Target, a STAS domain-containing protein from Streptomyces: MDRQTVGSVNRGRLRVGVRTEGRSEIVTVAGELDHHTAELLRAPLDDALEQGRARLVIDCSQLEFCDSTGLNVLLGARLKAEAAGGGVHLVSMLPVVARVFEITGADAVFTVHGSMEDALTD
Starting binder, a 79-residue minibinder: SEEELTEEEVIEEAAKEGTDSILFLLLAKKNAKKSPDKKLLLALLKEQQKELDASPNVSPKIKSYFRRSVKEIEAVIKQ

Backbone model:
């Protein structure tokens, strides 16, 4: 159970980790990204951008669910990152999340990598 | 002509209100014709429209823009 949530109740499980590697801010997401958990991801992404770290690499290898609210978070981060001269890289999406991206056309607007190694050498 | 917001203006206005759902709407608008599941795409948009319409923090301009855009997308999908 991730205790980093805003408030006292974690509705649906999302765990978010953050580390810096070179010029990249690595954000690891695990669990379900939806309207109950979206702020857990939005907050650290906004924080990185406010600190001038505009190359965001989001490790999606343990992201098991993403709805349209979750997608809104990622699109918002992309807009801000690109405005700051960077961008959002998505890594290792599972098929269920990749399907949502395909249906919405999001797969065409993000830089998507199959592995963290590829994202960090790009 | 009527005072309609451009895409750039609606993004700016939505950003002032902290409303990311405009970004999803604009993505869907661009991709509706080629979506592999147009019915699900529309259902996602209508769910977001319902939440937006119920939000007291969102201006009438944004709600109206979203509502009109969903109708346009629905028309495109039915072509």
């Amino acid at each position: 159970m991730d205790r980093q949530t805003v408030g006292s109740v974690n509705r649906g499980r999302l765990r978010v980790g953050v580390r810096t590697e070179g010029r990249s801010e690595i954000v690891t997401v695990a669990g379900e990204l939806d309207h109950h958990t979206a702020e857990l991801l939005r907050a650290p992404l906004d924080d990185a951008l406010e600190q001038g770290r505009a190359r965001l690499v989001i490790d999606c290898s343990q992201l098991e669910f993403c709805d349209s609210t979750g997608l809104n978070v990622l699109l918002g981060a992309r807009l801000k990152a690109e405005a700051a001269g960077g961008g959002v890289h998505l890594v290792s999406m599972l098929p269920v999340v990749a399907r949502v991206f395909e249906i919405t056309g999001a797969d065409a607007v993000f830089t998507v990598h199959g592995s963290m190694e590829d994202a960090l050498t790009d | 002509s009527e005072e309609e917001l451009t895409e750039e203006e609606v993004i700016e206005e939505a950003a002032k209100e902290g409303t990311d759902s405009i970004l999803f709407l604009l993505l869907a608008k661009k991709n509706a014709k080629k979506s592999p599941d147009k019915k699900l795409l529309l259902a996602l948009l209508k769910e977001q429209q319902k939440e937006l319409d119920a939000s007291p923090n969102v201006s009438p301009k944004i709600k109206s823009y979203f509502r009109r855009s969903v109708k346009e997308i629905e028309a495109v999908i039915k072509q």

The site lies mostly on helical parts of the target. L75, L79, A106 and V109 give it a nonpolar stretch, with T104 and G105 alongside. S68, T69 and N72 offer polar groups, and R42, D67 and E102 carry charge. The starting binder met this surface with its second and third helices and the loops before and between them. L23, F24 and L27 on helix 2 supplied most of the nonpolar contact. D20, in the loop before that helix, formed a salt bridge with the target's R42.

Nothing here was measured at a bench: the structures are predictions, and each effect was judged by how well a structure prediction model rated the interface. Each trial was compared with the template, meaning the best design so far. Substitutions entered the template only when the new design ranked better.

Trial 1 was D37L. D37 sits in the loop between helices 2 and 3, where it lay against the target's I103. The variant ranked far worse, and the template stood. L37 still lay against I103, and the binder's E51 even gained an H-bond to the target's H35, so the contacts do not explain the drop. The plain chemical difference is a negative charge exchanged for a nonpolar side chain.

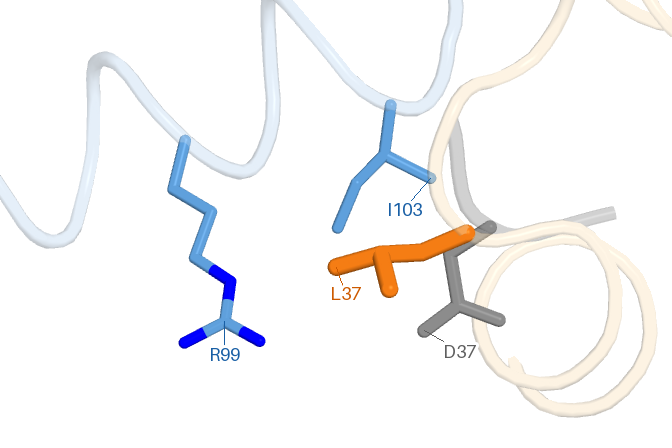
Close-up of D37L, with the old side chain in gray, the new one in orange and the target's R99 and I103 in blue. In every panel, a dashed line is a polar contact in that particular model; the text counts only contacts that most of the models share.

Trial 2 joined two substitutions, F24I/Q48M. F24, on helix 2, rested against the target's S68, L71 and T104; Q48, on helix 3, H-bonded to S68, T69 and N72. The pair was less likely to bind, by the model. I24 reached S68, L71 and N72 but lost T104, while M48 kept only nonpolar contact with S68. Methionine cannot replace glutamine's H-bonds, which may have contributed, though the two changes were not separated.

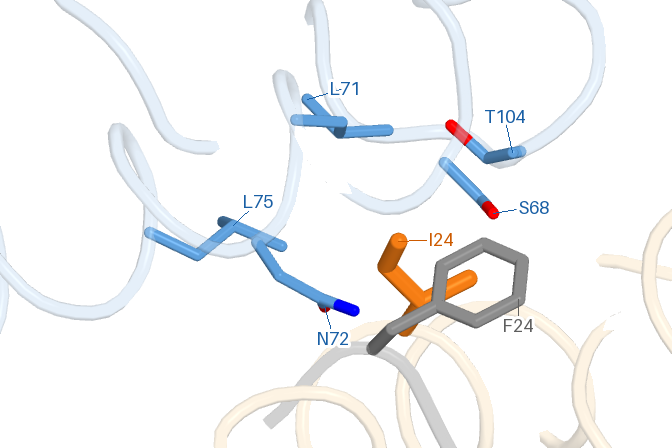
Close-up of F24I beside the target's S68, L71, N72, L75 and T104.

Trial 3 was S35V/E51D. In the loop, the side chain of S35 H-bonded to the backbone of the target's I103; E51, on helix 3, only grazed T69. The modelled interaction became much weaker. V35 touched I103 and T104 but had no polar group to renew the H-bond, a likely part of the loss. D51 merely brushed H35, and contacts from N31 to G105 and from P36 to E102 also went. The share of each substitution is unknown.

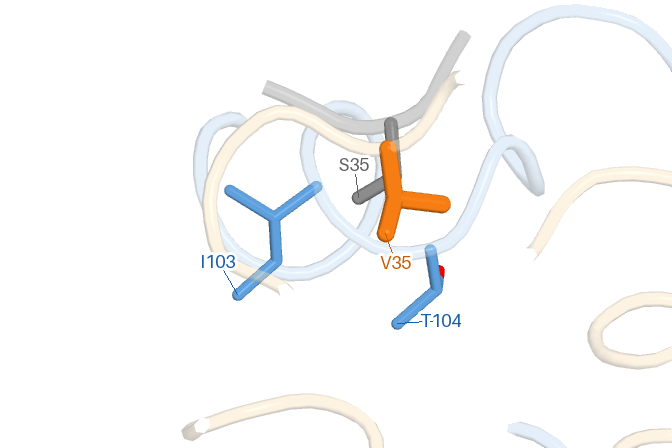
Close-up of S35V beside the target's I103 and T104.

Trial 4 was L44K, on helix 3, where L44 made only slight contact with the target's S68 and T104. The variant ranked about level with the template, which was kept. K44 still grazed S68. Elsewhere, the backbone of S21 gained an H-bond to N72 while Q48 lost its H-bond to S68. A position with so little contact probably has little to lose from a change of side chain.

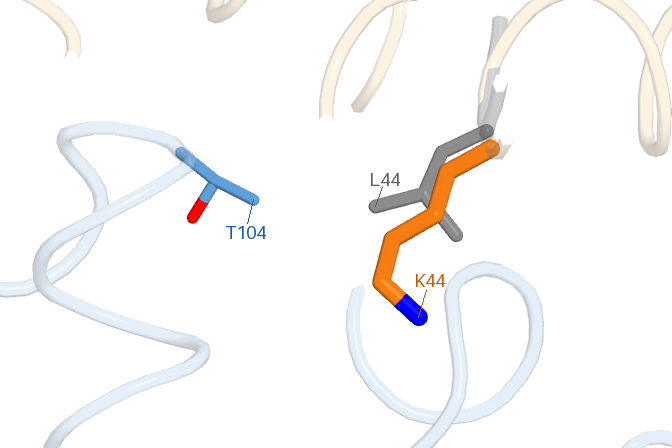
Close-up of L44K near the target's T104.

Trial 5 was S21H. S21 sits in the loop before helix 2 and lightly touched the target's N72. In silico, the substitution made no real difference. H21 touched N72 just as lightly, and the side chain of Q48 gained an H-bond to the backbone of S68. The larger, aromatic side chain apparently found no new partner of its own.

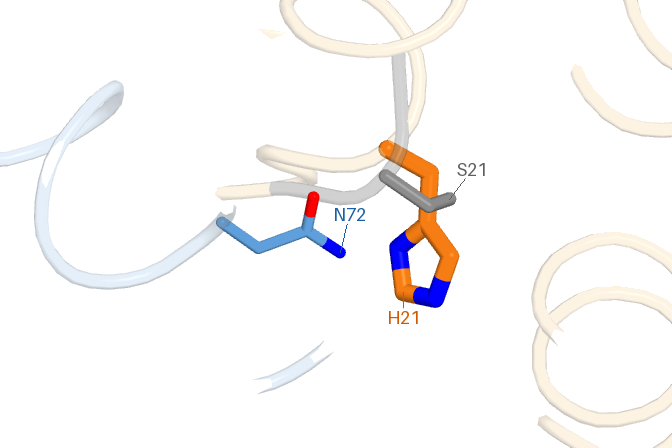
Close-up of S21H near the target's N72.

Trial 6 was L27F/L44Y. L27, on helix 2, lay against L75, T104, G105, A106 and V109 of the target, while L44 had only its slight contacts. The double variant underperformed in silico. F27 kept four of those five neighbors but lost L75, and Y44 skimmed S68, V100 and I103. N31 and Q48 also lost contacts. Phenylalanine may be too bulky for a space that leucine fills, but L44Y could share the blame.

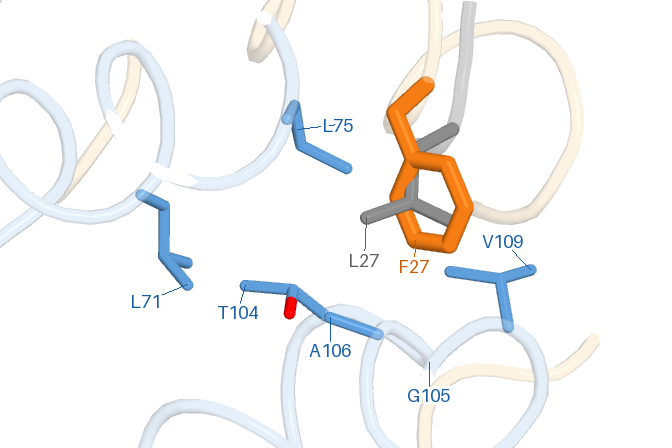
Close-up of L27F beside the target's L71, L75, T104, G105, A106 and V109.

Trial 7 was L23S/L27S, two changes on helix 2. L23 rested on the target's L75 and L79, and L27 on the nonpolar group just described. By the model, this design was far less likely to bind. S23 kept L75 alone, and the side chain of S27 formed an H-bond to the backbone of T104. That one polar contact probably did not repay the nonpolar contact lost, though the trial could not divide the damage between the two positions.

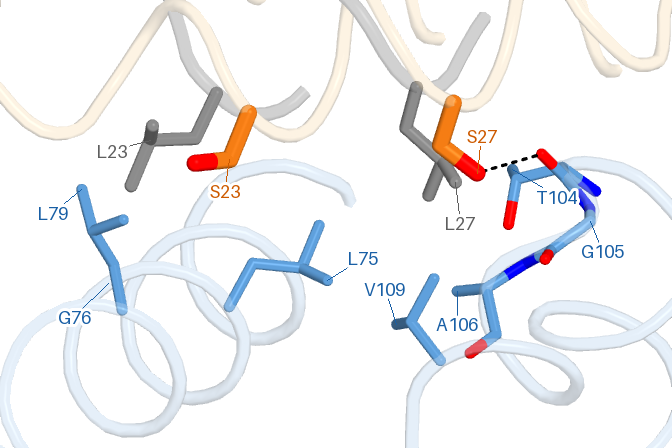
Close-up of L27S and L23S beside the target's L75, G76, L79, T104, G105, A106 and V109.

Trial 8 was I11D, on helix 1, where I11 did no more than graze the target's L79. The result was about even with the template. D11 had no lasting contact with the target; S21 gained an H-bond to N72, and Q48 lost its packing against S68. Since the old residue contributed little contact, a charge there may simply have had little to disturb.

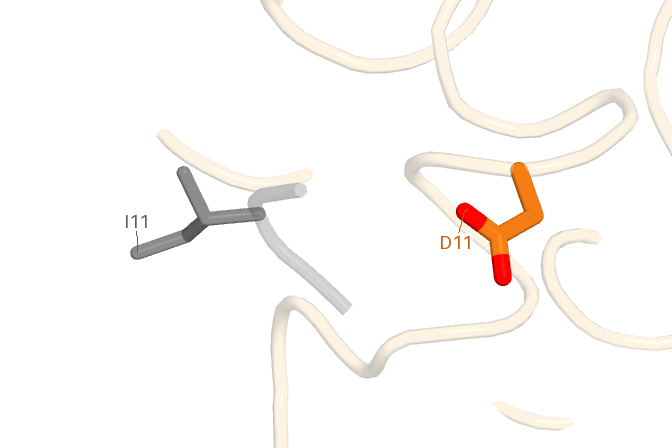
Close-up of I11D, with the old binder laid onto the new pose and no target residue near enough to be drawn.

Trial 9 was S21P/L41K. S21 lightly touched the target's N72, and L41, on helix 3, lay against T104. The pair ranked far worse. The model could not place this binder with confidence, so no new contacts can be read. A charged lysine in place of a nonpolar leucine, or a rigid proline in the loop, might be responsible; the trial does not say which.

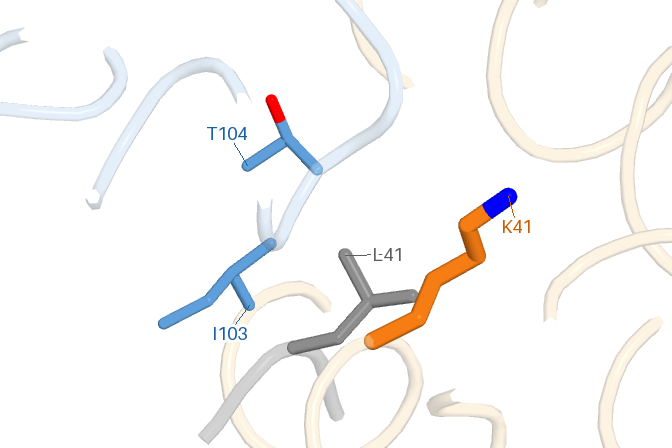
Close-up of L41K near the target's I103 and T104.

Trial 10 was L27V/S35R. It changed the leucine set among L75, T104, G105, A106 and V109, along with the serine whose side chain H-bonded to the backbone of I103. The modelled interaction was much weaker. V27 kept only L75 and G105, as might be expected of a shorter side chain. R35 H-bonded to the backbone of E102 and lay against I103 and T104, and the backbone of S21 gained an H-bond to N72. Those gains did not rescue the design, and the two effects remain tangled.

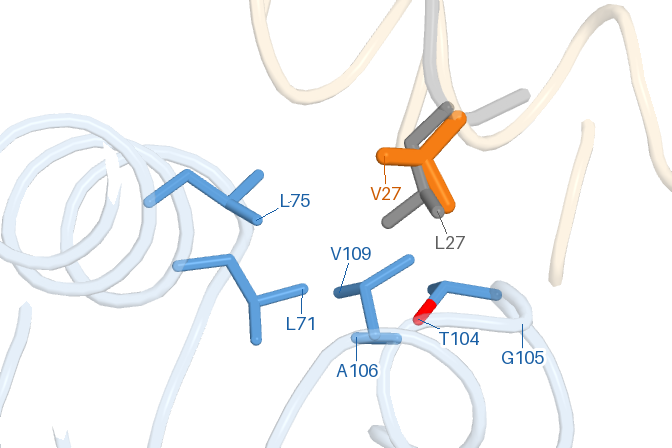
Close-up of L27V beside the target's L71, L75, T104, G105, A106 and V109.

Trial 11 was L41A, which took away most of the side chain that lay against the target's T104. The model rated the variant much like the template. A41 only skimmed I103, and L27 lost its contact with T104, while the backbone of S21 gained an H-bond to N72. Alanine is smaller but still nonpolar, which may be enough here.

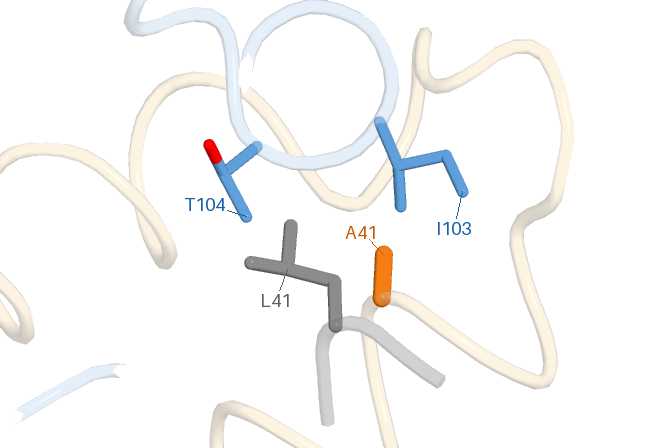
Close-up of L41A near the target's I103 and T104.

Trial 12 was L27S alone, at the leucine touching L75, T104, G105, A106 and V109. It ranked far worse. S27 lost L75 and only grazed the other four, although the side chain of Q48 gained an H-bond to the backbone of S68. A small polar side chain probably leaves this nonpolar surface poorly covered. The single change was thus enough for a large predicted loss, leaving the part played by L23S in trial 7 open.

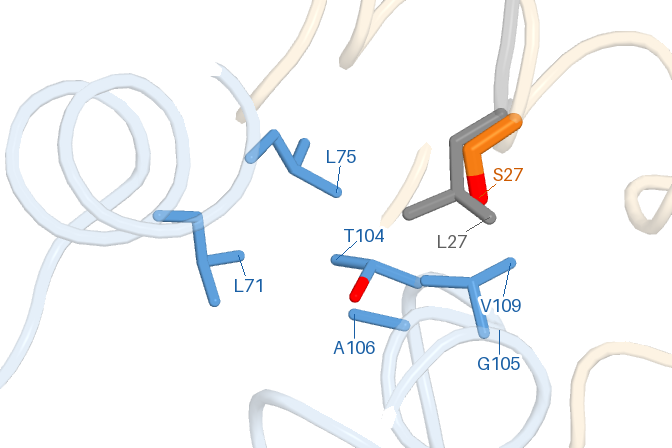
Close-up of L27S beside the target's L71, L75, T104, G105, A106 and V109.

Trial 13 was Q48H, at the helix 3 glutamine that H-bonded to S68, T69 and N72. The variant outperformed the template in silico, and H48 was carried forward. H48 kept H-bonds to S68 and N72 and lay against S68 and T69. The backbone of S21 gained an H-bond to N72, and E51 gained one to H35. Histidine can offer both polar groups and an aromatic face, which may suit this mixed patch.

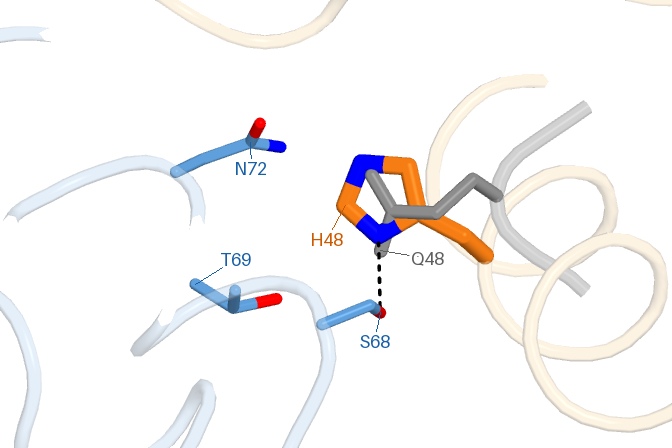
Close-up of Q48H beside the target's S68, T69 and N72.

Trial 14 was N31F, made on the template with H48. N31, on helix 2, lay against the target's G105. The substitution left the ranking about where it was, and N31 stayed. F31 reached I103, T104 and G105, as a larger side chain can, but the added contact brought no predicted benefit.

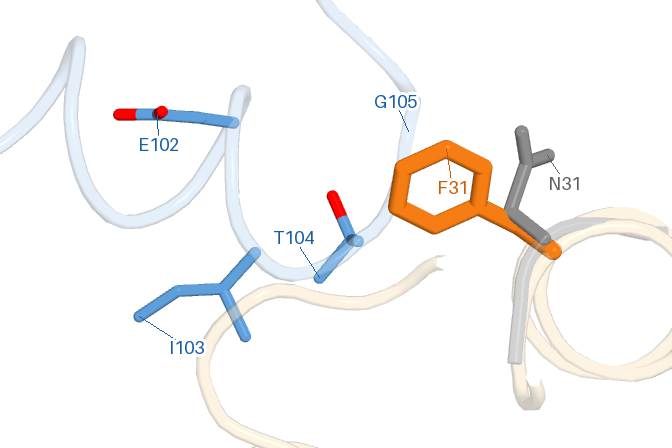
Close-up of N31F beside the target's E102, I103, T104 and G105.

Trial 15 was P36R/H48R. P36, in the loop, lay against E102 and I103, and H48 held its H-bonds to S68 and N72. The double variant ranked worse. R36 only grazed E102, despite the opposite charge, and R48 only grazed S68, T69 and N72. The backbone H-bond from S21 to N72 was lost, while N31 gained contact with T104. Long, charged side chains may fit poorly here, but neither was tested alone.

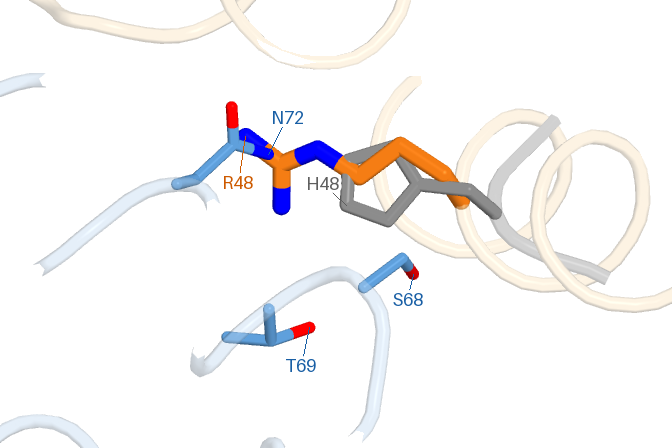
Close-up of H48R beside the target's S68, T69 and N72.

Trial 16 was L27D, at the leucine that in this template lay against L75, T104, G105 and A106. The modelled interaction was far weaker, and the binder could not be placed reliably. The likely reason is that a negative charge is a poor match for a largely nonpolar surface.

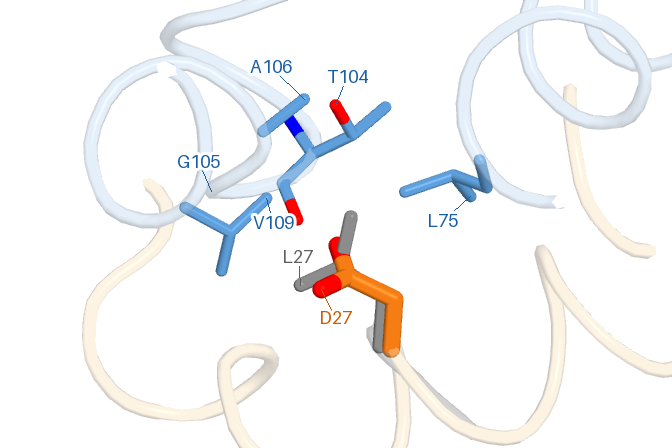
Close-up of L27D, with the variant laid onto the earlier design's pose beside the target's L75, T104, G105, A106 and V109.

Trial 17 was L40M/H48S, both on helix 3. L40 lay against the target's I103, and H48 made its polar contacts with S68 and N72. The pair ranked better, so M40 and S48 joined the template. M40, also nonpolar, kept I103, but S48 only grazed S68. E51 lost its H-bond to H35, and E47 now sat near D67, which has the same charge. The contacts do not account for the gain, and neither substitution can claim it.

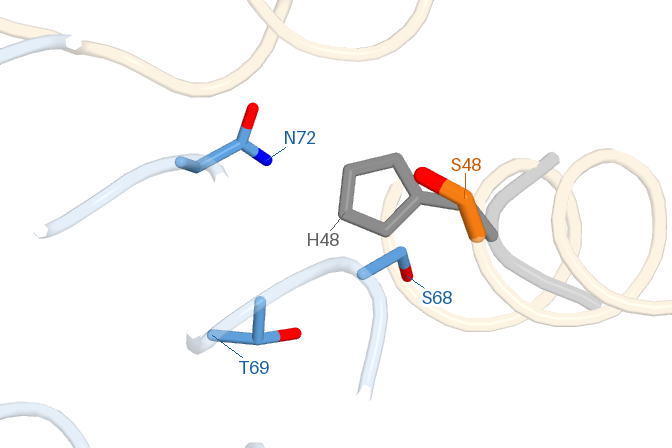
Close-up of H48S beside the target's S68, T69 and N72.

Trial 18 was E47V, which removed the negative charge near the target's D67. The model gave it about the same standing as the template, so E47 remained. V47 made no lasting contact with the target. Relief from the like charge, if it helped at all, did not show.

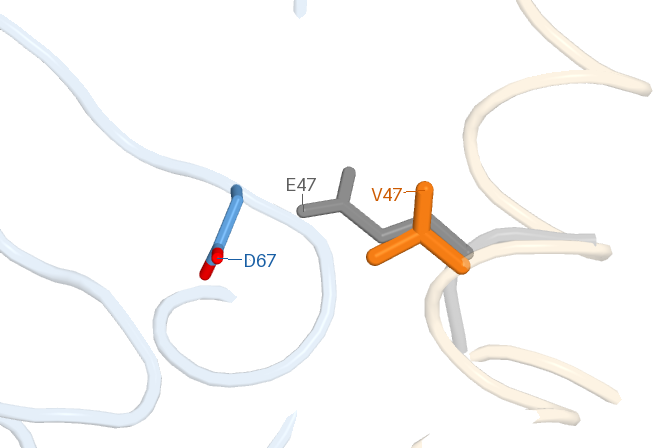
Close-up of E47V near the target's D67.

Trial 19 was L23D/S48H. L23 lay against L75 and L79, while S48 only grazed S68. The design was far less likely to bind, by the model. D23 kept L75 but lost L79. H48 regained H-bonds to S68 and N72, and E51 gained one to T69. Because H48 had ranked well in an earlier template, the charge at position 23 is the likelier culprit, though not a proven one.

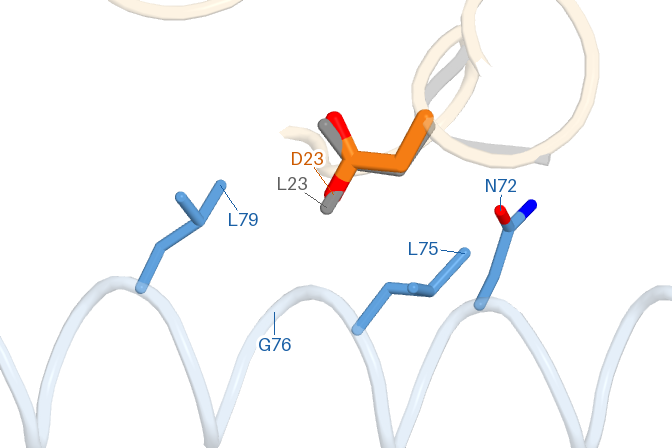
Close-up of L23D beside the target's N72, L75, G76 and L79.

The best design was therefore the template from trial 17, which differs from the start by L40M and Q48S and ranked far better than it in silico.
Best design: SEEELTEEEVIEEAAKEGTDSILFLLLAKKNAKKSPDKKMLLALLKESQKELDASPNVSPKIKSYFRRSVKEIEAVIKQ

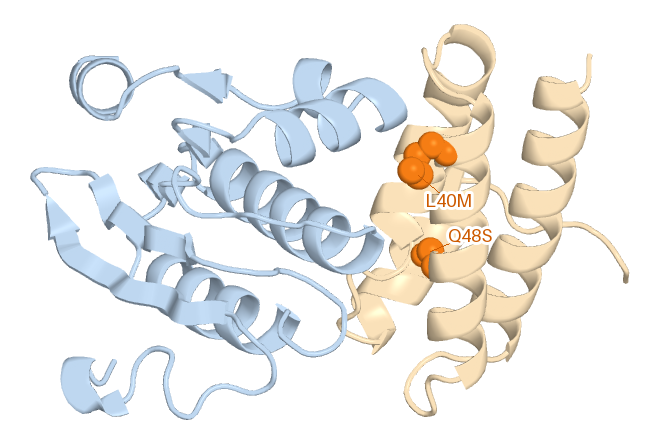
The whole final complex, with the target in pale blue, the binder in pale orange and the side chains that differ from the start as orange spheres.

The predictions favor a binder that covers the target's nonpolar surface with helix 2. Position 27 is the clearest case: leucine suits the surface around T104, G105 and A106, while serine or aspartate alone brought large predicted losses. Valine and phenylalanine also did poorly there, but only in company with other changes. Position 23 probably wants a nonpolar side chain facing L75 and L79, since serine and aspartate appeared only in failing pairs. F24 touches S68, L71 and T104, but its importance was never isolated.

In the loop, D37 is best kept, even though its contacts do not explain why. S35 looks worth keeping for its side chain H-bond to the backbone of I103; both replacements fared badly, each in a pair. Position 48, facing S68, accepted glutamine, histidine and serine, whereas methionine and arginine came in pairs that ranked worse. An uncharged polar side chain is the safer choice. Methionine at 40 is compatible with the best design, but its own effect is unknown.

Positions 11, 44 and 47 tolerated the single changes tried, as did 21 with histidine, 31 with phenylalanine and 41 with alanine. D20 pairs with R42 in the final model, but was never varied. What to avoid, above all, is a polar or charged side chain at 27, and probably at 23, and the assumption that more contacts mean a better predicted binder.